The target is a PEGA domain-containing protein from Pseudomonadota.

Target sequence: MEFVIVSYPARRPVYVDGDLCGYTNEVLQMDAGTHKFTLAPPEDCDPICCEVMVKGTTVLLPMKVAFIKKW

Starting binder sequence: GSKKLELEIWVLPIPFKSKGKERTKGFPFLGPAGLSDEELAEIRKEFESIIDDVSEEEMDKRAEKFFDRFQKKAEEALKKANQ

A model of the two together, with the target as the first chain:
Amino acid sequence: MEFVIVSYPARRPVYVDGDLCGYTNEVLQMDAGTHKFTLAPPEDCDPICCEVMVKGTTVLLPMKVAFIKKW
Amino acid sequence: GSKKLELEIWVLPIPFKSKGKERTKGFPFLGPAGLSDEELAEIRKEFESIIDDVSEEEMDKRAEKFFDRFQKKAEEALKKANQ
């Protein structure tokens, strides 16, 4: 069980491997392994998609995946 | 005053090309909490060029080496924070 926070300046649905997982700036839970992170449209963020090997996290040490708003 | 150093696992998005297709691989590293955009940009400097003609396996290897570079610094910072 791994813990991830997807950081973004707005509350946006977060998809992990194409499945809705939760929202930005909230703690998300997922299995260990390589996951593909995207935000719900519009595609105003950078990166559009990020592939991350998720492992080694705890509730106190989550992995922070940052998306930047471009417009 | 002294502040307890908090650490976070950050993921640095690194673009690369594999077989002419652009992809982004997240490079995790252990760093201080609250890194600014300026600090992250400094860390990204070694990746300022698009990494081309690289397999996914090679990118995984580079990500692991990148993480290892920060591990000693993070452990030392944690020891200082717990003094």

All structures and binding outcomes described here are computed predictions, not measurements.

## Variant 1: I9Q

I9, in the binder's first strand, rests against target L61 and M63 and shares a backbone hydrogen bond with K64. With glutamine here, the design is expected to be a stronger binder, and it becomes the reference.

Q9 keeps all these contacts. Binder V11 gains a backbone bond to target A66 and binder P13 reaches C50 and A66, while binder L30 leaves L61. The benefit may come from better seating of the whole strand.

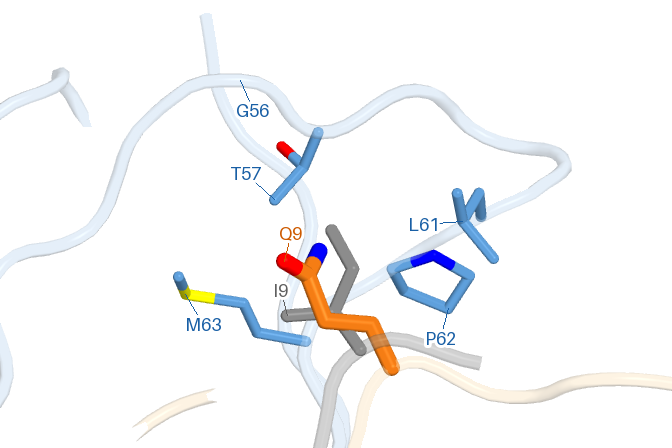
I9Q beside target L61, P62 and M63, with the old side chain in gray, the new one in orange and target residues in blue. In every panel, a dashed line is a polar contact in that particular model; only those that persist from model to model count as bonds in the text.

## Variant 2: P13A

Further along that strand, binder P13 sits against target P47, C50 and A66. The alanine variant is expected to be a much weaker binder.

The model cannot place it confidently on the target. Proline probably supplies both a nonpolar surface and a backbone restraint that alanine lacks.

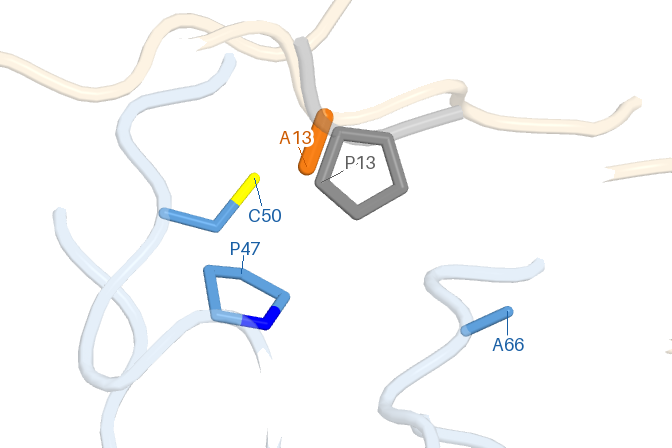
P13A with target P47, C50 and A66.

## Variant 3: T24V

T24, in the binder's second strand, contacts target P47 and C50 and makes a backbone hydrogen bond with E51. Valine leaves predicted binding about the same, and the reference stands.

V24 is similar in shape and makes the same contacts, suggesting that the threonine hydroxyl adds little in this setting.

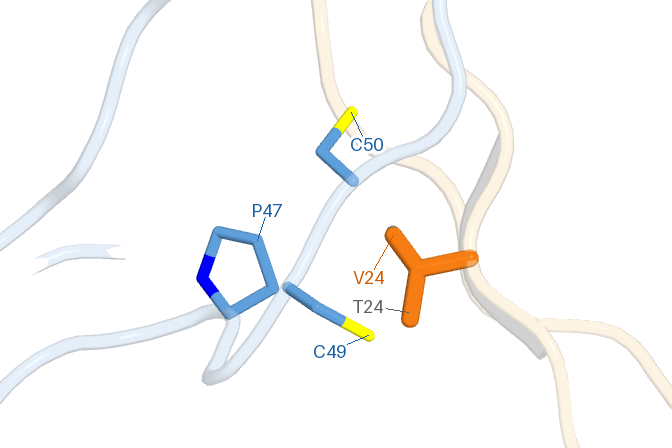
T24V next to target P47, C49 and C50.

## Variant 4: F70V

F70 lies in the binder's second helix and has no consistent contact with the target. The variant is expected to be a stronger binder and takes over as the reference, carrying I9Q/F70V.

V70 does not engage the target either, so the contacts do not explain the gain. An effect on the binder's own packing is possible.

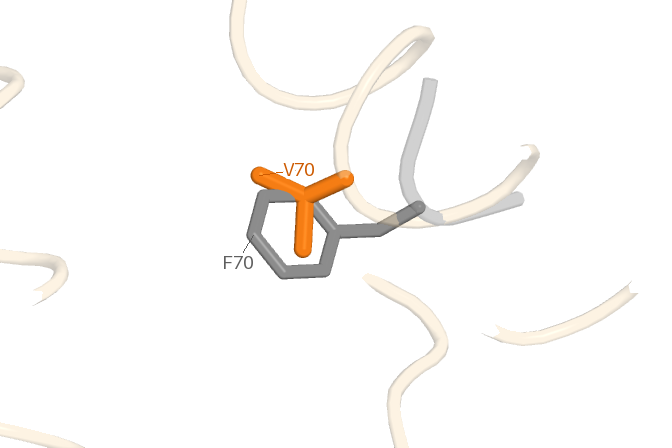
F70V, with no target residue near enough to show.

## Variant 5: W10D

Binder W10, in the first strand, lies against target K64. A much weaker binder is expected from this replacement.

D10 only grazes K64, despite their opposite charges. Binder V11 also loses its backbone bond to A66, and binder P13 loses C50 and A66. Tryptophan's broad ring likely covers the lysine's hydrocarbon stem and steadies the strand, which a short carboxylate cannot do.

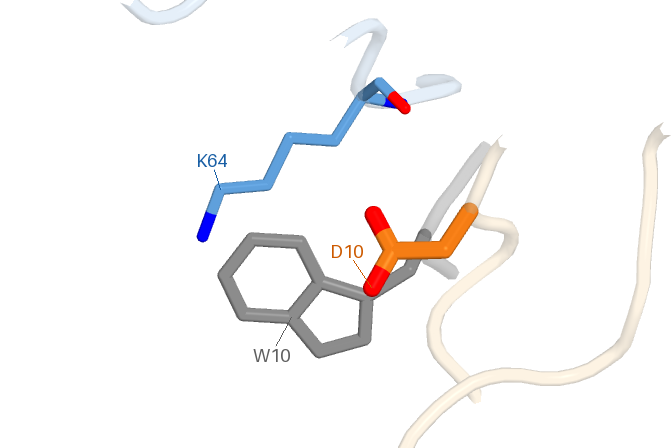
W10D beside target K64.

## Variant 6: T24V

T24V returns, now in the presence of F70V, with binder T24 still contacting target P47, C50 and the E51 backbone. This time the variant is expected to be a much weaker binder.

V24 preserves the local contacts, but binder V11 and P13 lose their links to target A66, and binder D37 leaves I68. Why is unclear, though the contrast with variant 3 suggests that the effect of valine depends on the surrounding sequence.

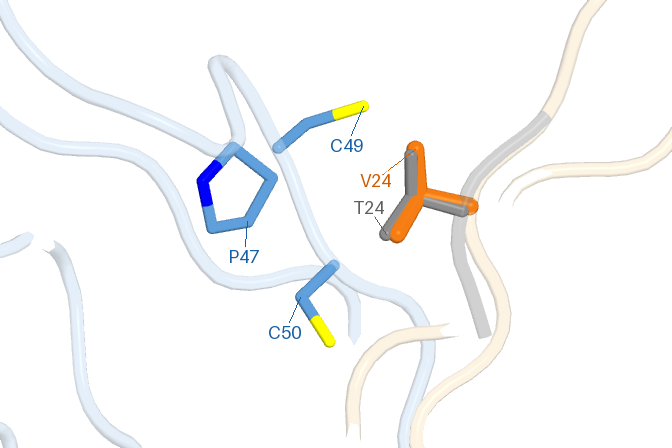
T24V with target P47, C49 and C50.

## Variant 7: T24V/G26P/D37Q/K61R

In the binder's second strand, T24 touches target P47 and C50, and both T24 and G26 bond to the E51 backbone. Binder D37, in the first helix, contacts target I68, while K61, in the second helix, has no regular partner. The combination is expected to be a stronger binder, and all four replacements enter the reference.

V24 retains P47 and C50, and P26 meets V52. Both backbone bonds to E51 disappear, as does its salt bridge with binder R23. Q37 contacts target P9 and I68 and hydrogen bonds to the backbone of F67 and K69, while R61 stays off the interface. Binder Q9 trades its M63 contact for hydrogen bonds to the G56 and L61 backbone. These new bonds may outweigh the losses, but no single replacement can be credited from this comparison.

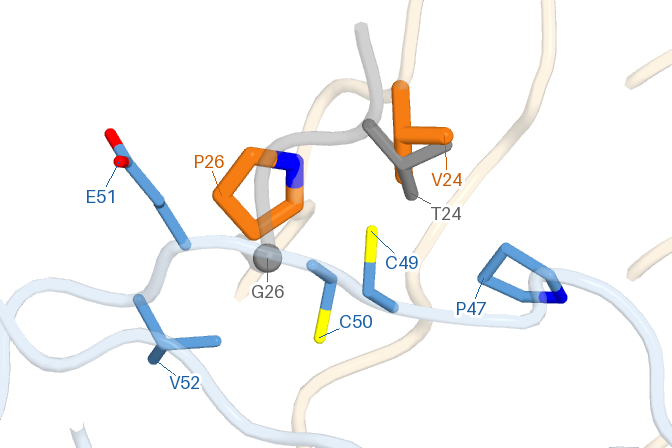
T24V and G26P against target P47, C50, E51 and V52.

## Variant 8: K3S

K3 sits in a loop near the binder's N terminus, with no lasting target contact. Serine is expected to make neither a stronger nor a weaker binder, so K3 stays.

S3 also has no partner, which probably explains why removing the charge matters so little.

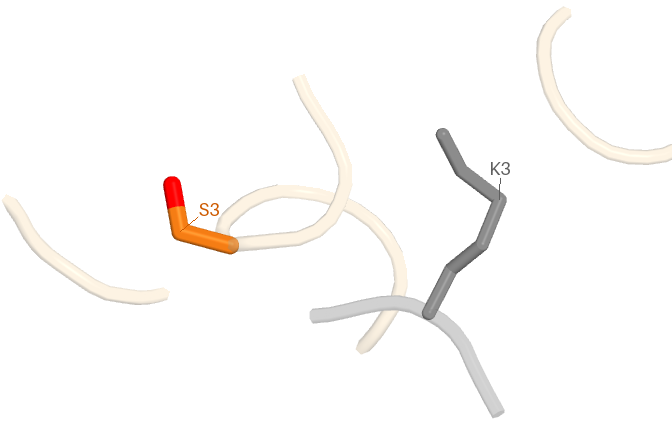
K3S, with the old binder laid onto the new pose and no target residue close enough to draw.

## Variant 9: L7W/Q9N/W10Y/V11I

All four positions lie in the binder's first strand. L7 brushes target L61, Q9 bonds to the G56 and L61 backbone, and W10 covers K64 and A66. V11 nestles against V52, M63 and V65, with backbone bonds to K64 and A66. The result is expected to be a much weaker binder.

W7 and I11 make the same contacts as their predecessors, but N9 keeps only its backbone bond to K64, and Y10 loses A66. Binder Q37 shifts from I68 and K69 toward target S7 and Y8. Asparagine may be too short to reach glutamine's partners, though its share of the loss is unknown.

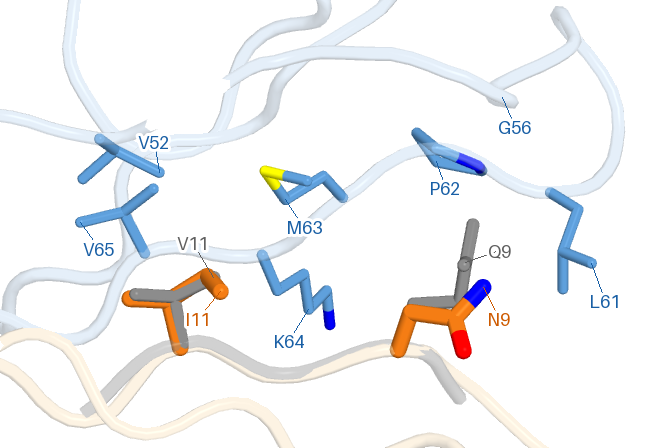
V11I and Q9N among target V52, G56, L61, M63 and V65.

## Variant 10: E8L/W10F/V11E/P26S

Binder E8 forms a salt bridge with target K64, and W10 lies over K64 and A66. V11 faces V52, M63 and V65, and P26 touches V52. Together the replacements are expected to give a much weaker binder.

L8 contacts L61, P62 and K64 without the salt bridge, F10 retains only K64, and S26 hardly reaches the target. Binder Q9 loses its bonds to G56 and L61. E11 occupies valine's site, and placing a charge among those nonpolar side chains is one likely cost among several.

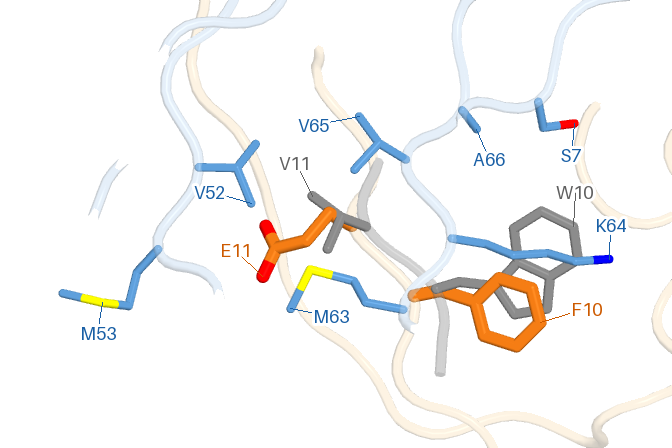
V11E and W10F with target V52, M63, K64, V65 and A66.

## Variant 11: P28E

P28, in the binder's second strand, has no stable target contact in the reference. Expected binding is essentially unchanged with glutamate, and the replacement is not kept.

E28 skims target M53 and M63. Binder Q9 loses its bond to G56 and binder P26 leaves V52, so neither contact appears indispensable.

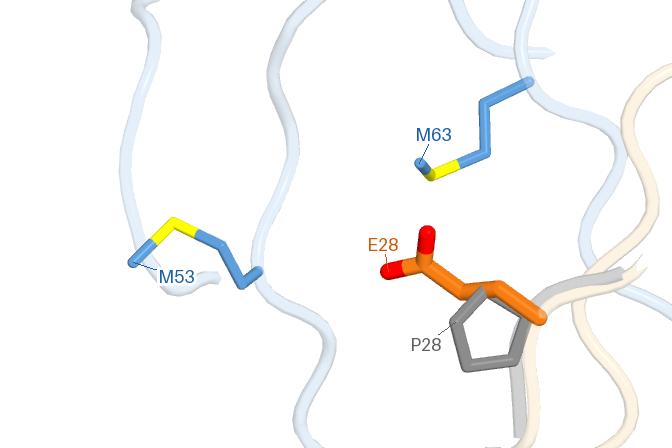
P28E near target M53 and M63.

## Variant 12: L40E

L40, in the binder's first helix, leans on target A66. With glutamate, the design is expected to be a much weaker binder.

No reliable binding arrangement emerges. Leucine probably shields a nonpolar spot beside the paired strands, where a carboxylate would lose water without finding a good partner.

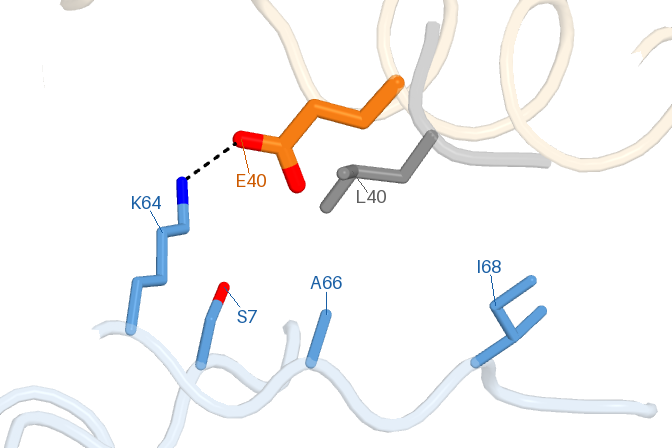
L40E with target S7, K64, A66 and I68.

## Variant 13: Q9R/V24A/Q37D/I50M

Binder Q9 bonds to the target backbone at G56 and L61, and V24 contacts P47 and C50. In the first helix, Q37 engages target P9, F67, I68 and K69, while I50 has no steady partner. This variant is expected to be a much weaker binder.

The binder shifts on the target. R9 bonds to the K55 and G56 backbone, A24 keeps valine's partners, and M50 stays uninvolved. D37 retains only P9, and its lost hydrogen bonds plausibly account for part of the decline.

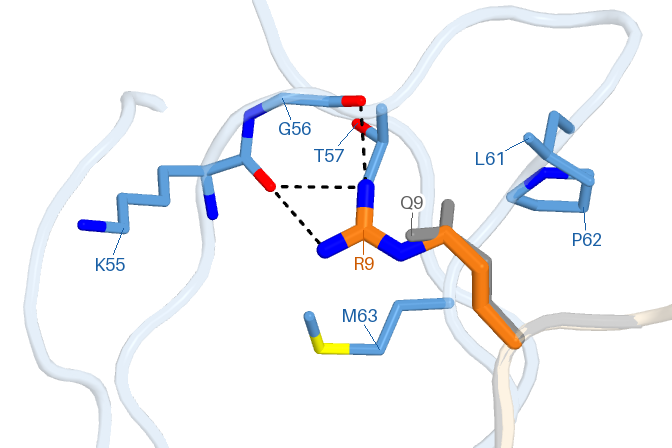
Q9R beside target K55, G56, L61 and M63.

## Variant 14: V11A/L12A/P13V/P26V

Binder V11 sits against target V52, M63 and V65, and L12 lightly touches A66. P13 contacts P47 and C50, and P26 contacts V52. A much weaker binder is the expected result.

The prediction gives no trustworthy pose, so new contacts cannot be assigned. Trimming V11 and removing P13 could both contribute, especially since P13A alone has a similar effect.

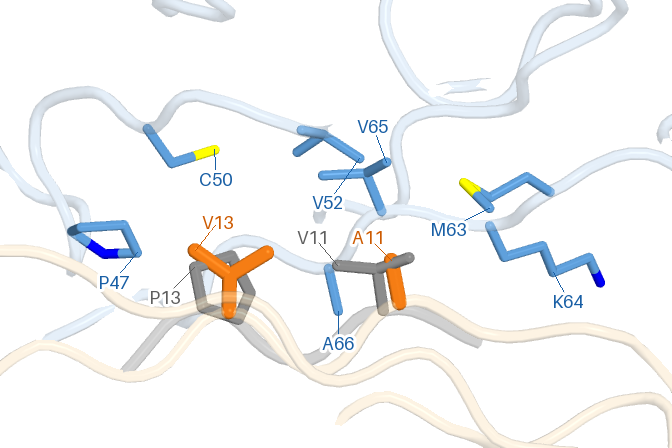
V11A and P13V with target P47, C50, V52, M63 and V65.

## Variant 15: E42K

E42 belongs to the binder's first helix and makes no persistent target contact. Reversing its charge is expected to leave binding strength much as it is, and E42 is retained.

K42 likewise finds no partner, consistent with a position outside the interface.

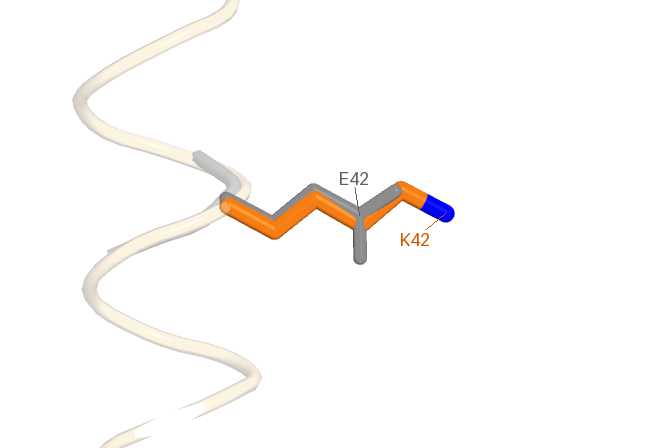
E42K, with no target residue within drawing range.

## Variant 16: V11N

Binder V11 fits against target V52, M63 and V65 while its backbone pairs with K64 and A66. Asparagine is expected to make a weaker binder.

N11 maintains all of these contacts, and binder P13 even gains V65. The likely problem is chemical: a polar amide is poorly matched to this hydrophobic patch, even when it fits.

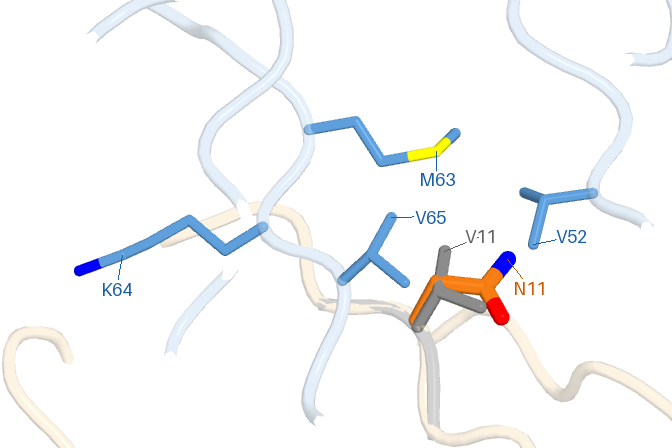
N11, from the V11N replacement, among target V52, M63, K64 and V65.

## Variant 17: P15Y/V24I/P26V/R44Q

Binder P15, in the first strand, grazes target D46. V24 contacts P47 and C50, and P26 contacts V52. From the first helix, R44 touches I68 and holds D46 through a salt bridge and a hydrogen bond to its backbone. The variant is expected to be a much weaker binder.

Y15 lies against D46 and P47, and V26 adds C50, but I24 only skims P47 and C49. Q44 keeps I68 and bonds to target K70 in place of D46. Losing the charge pair may matter, although R44Q is not tested alone.

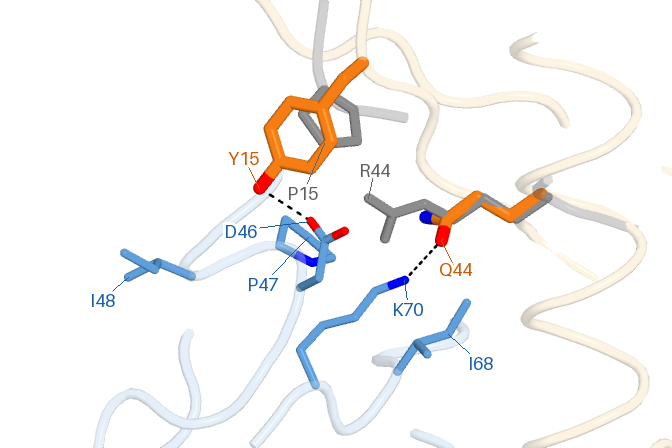
R44Q and P15Y around target D46, P47, I68 and K70.

## Variant 18: Q37D

Binder Q37 contacts target P9 and I68 and hydrogen bonds to the F67 and K69 backbone. Restoring the starting aspartate is expected to yield a weaker binder.

D37 touches only P9, and binder W10 loses A66. Aspartate is shorter and cannot donate hydrogen bonds from its side chain, which likely explains the loss. This supports a role for D37Q in variant 7.

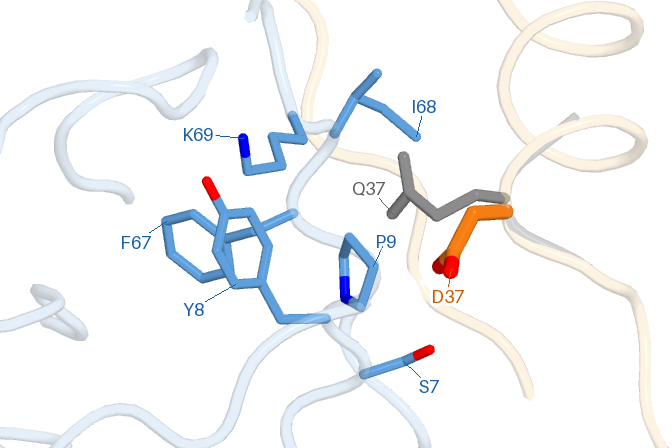
Q37D with target P9, F67, I68 and K69.

## Variant 19: Q9R/V24S/P28E/L35M

Binder Q9 bonds to the target backbone at G56 and L61, and V24 contacts P47 and C50. Neither P28 nor the loop residue L35 touches the target consistently. The expectation for this combination is a weaker binder.

R9 bonds to K55 and G56 instead, and S24 loses C50. E28 brushes M63, while M35 remains unengaged. Since P28E alone is neutral, positions 9 and 24 are plausible sources of the loss, but their effects cannot be separated.

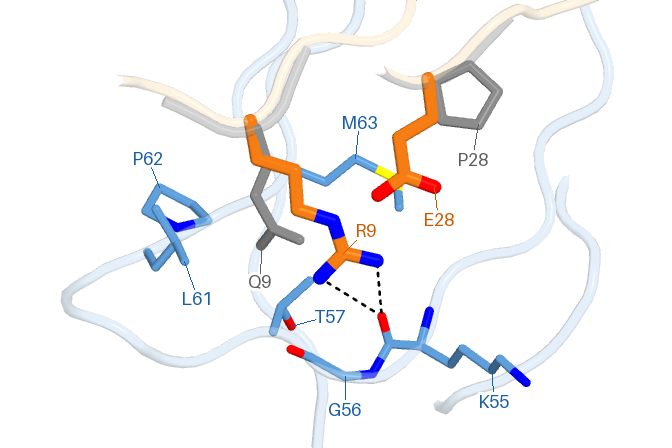
Q9R and P28E near target K55, G56, L61 and M63.

## The resulting design

The best design is variant 7, carrying I9Q/T24V/G26P/D37Q/F70V/K61R. It is expected to be a much stronger binder than the starting design, and its interface is predicted with confidence.

Final binder sequence: GSKKLELEQWVLPIPFKSKGKERVKPFPFLGPAGLSQEELAEIRKEFESIIDDVSEEEMDRRAEKFFDRVQKKAEEALKKANQ

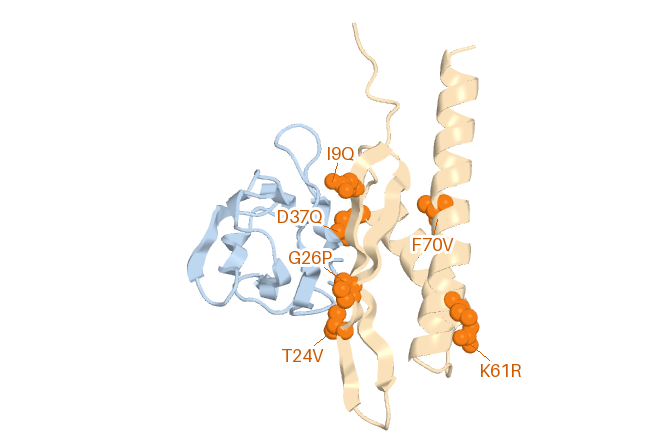
The final complex, with the target in pale blue, the binder in pale orange and side chains that differ from the start as orange spheres.

## What the target wants

The predictions favor a binder strand whose backbone pairs with target K64 and A66 through positions 9 and 11. Along it, they favor glutamine at 9 to reach the G56 and L61 backbone, tryptophan at 10 over K64, hydrophobic valine at 11 against V52, M63 and V65, and proline at 13 against P47 and C50.

On the binder's first helix, glutamine at 37 suits the F67 and K69 backbone, and nonpolar leucine at 40 suits A66. Binder E8 and R44 pair with target K64 and D46, while V24 and P26 add nonpolar contact, but the evidence for these four is less direct, and V24 depends on context.

The models disfavor aspartate at binder positions 10 and 37, a polar side chain at 11, alanine at 13 and glutamate at 40. Positions 3, 28 and 42 tolerate the replacements tried, although F70V shows that a residue outside the interface can still affect predicted binding.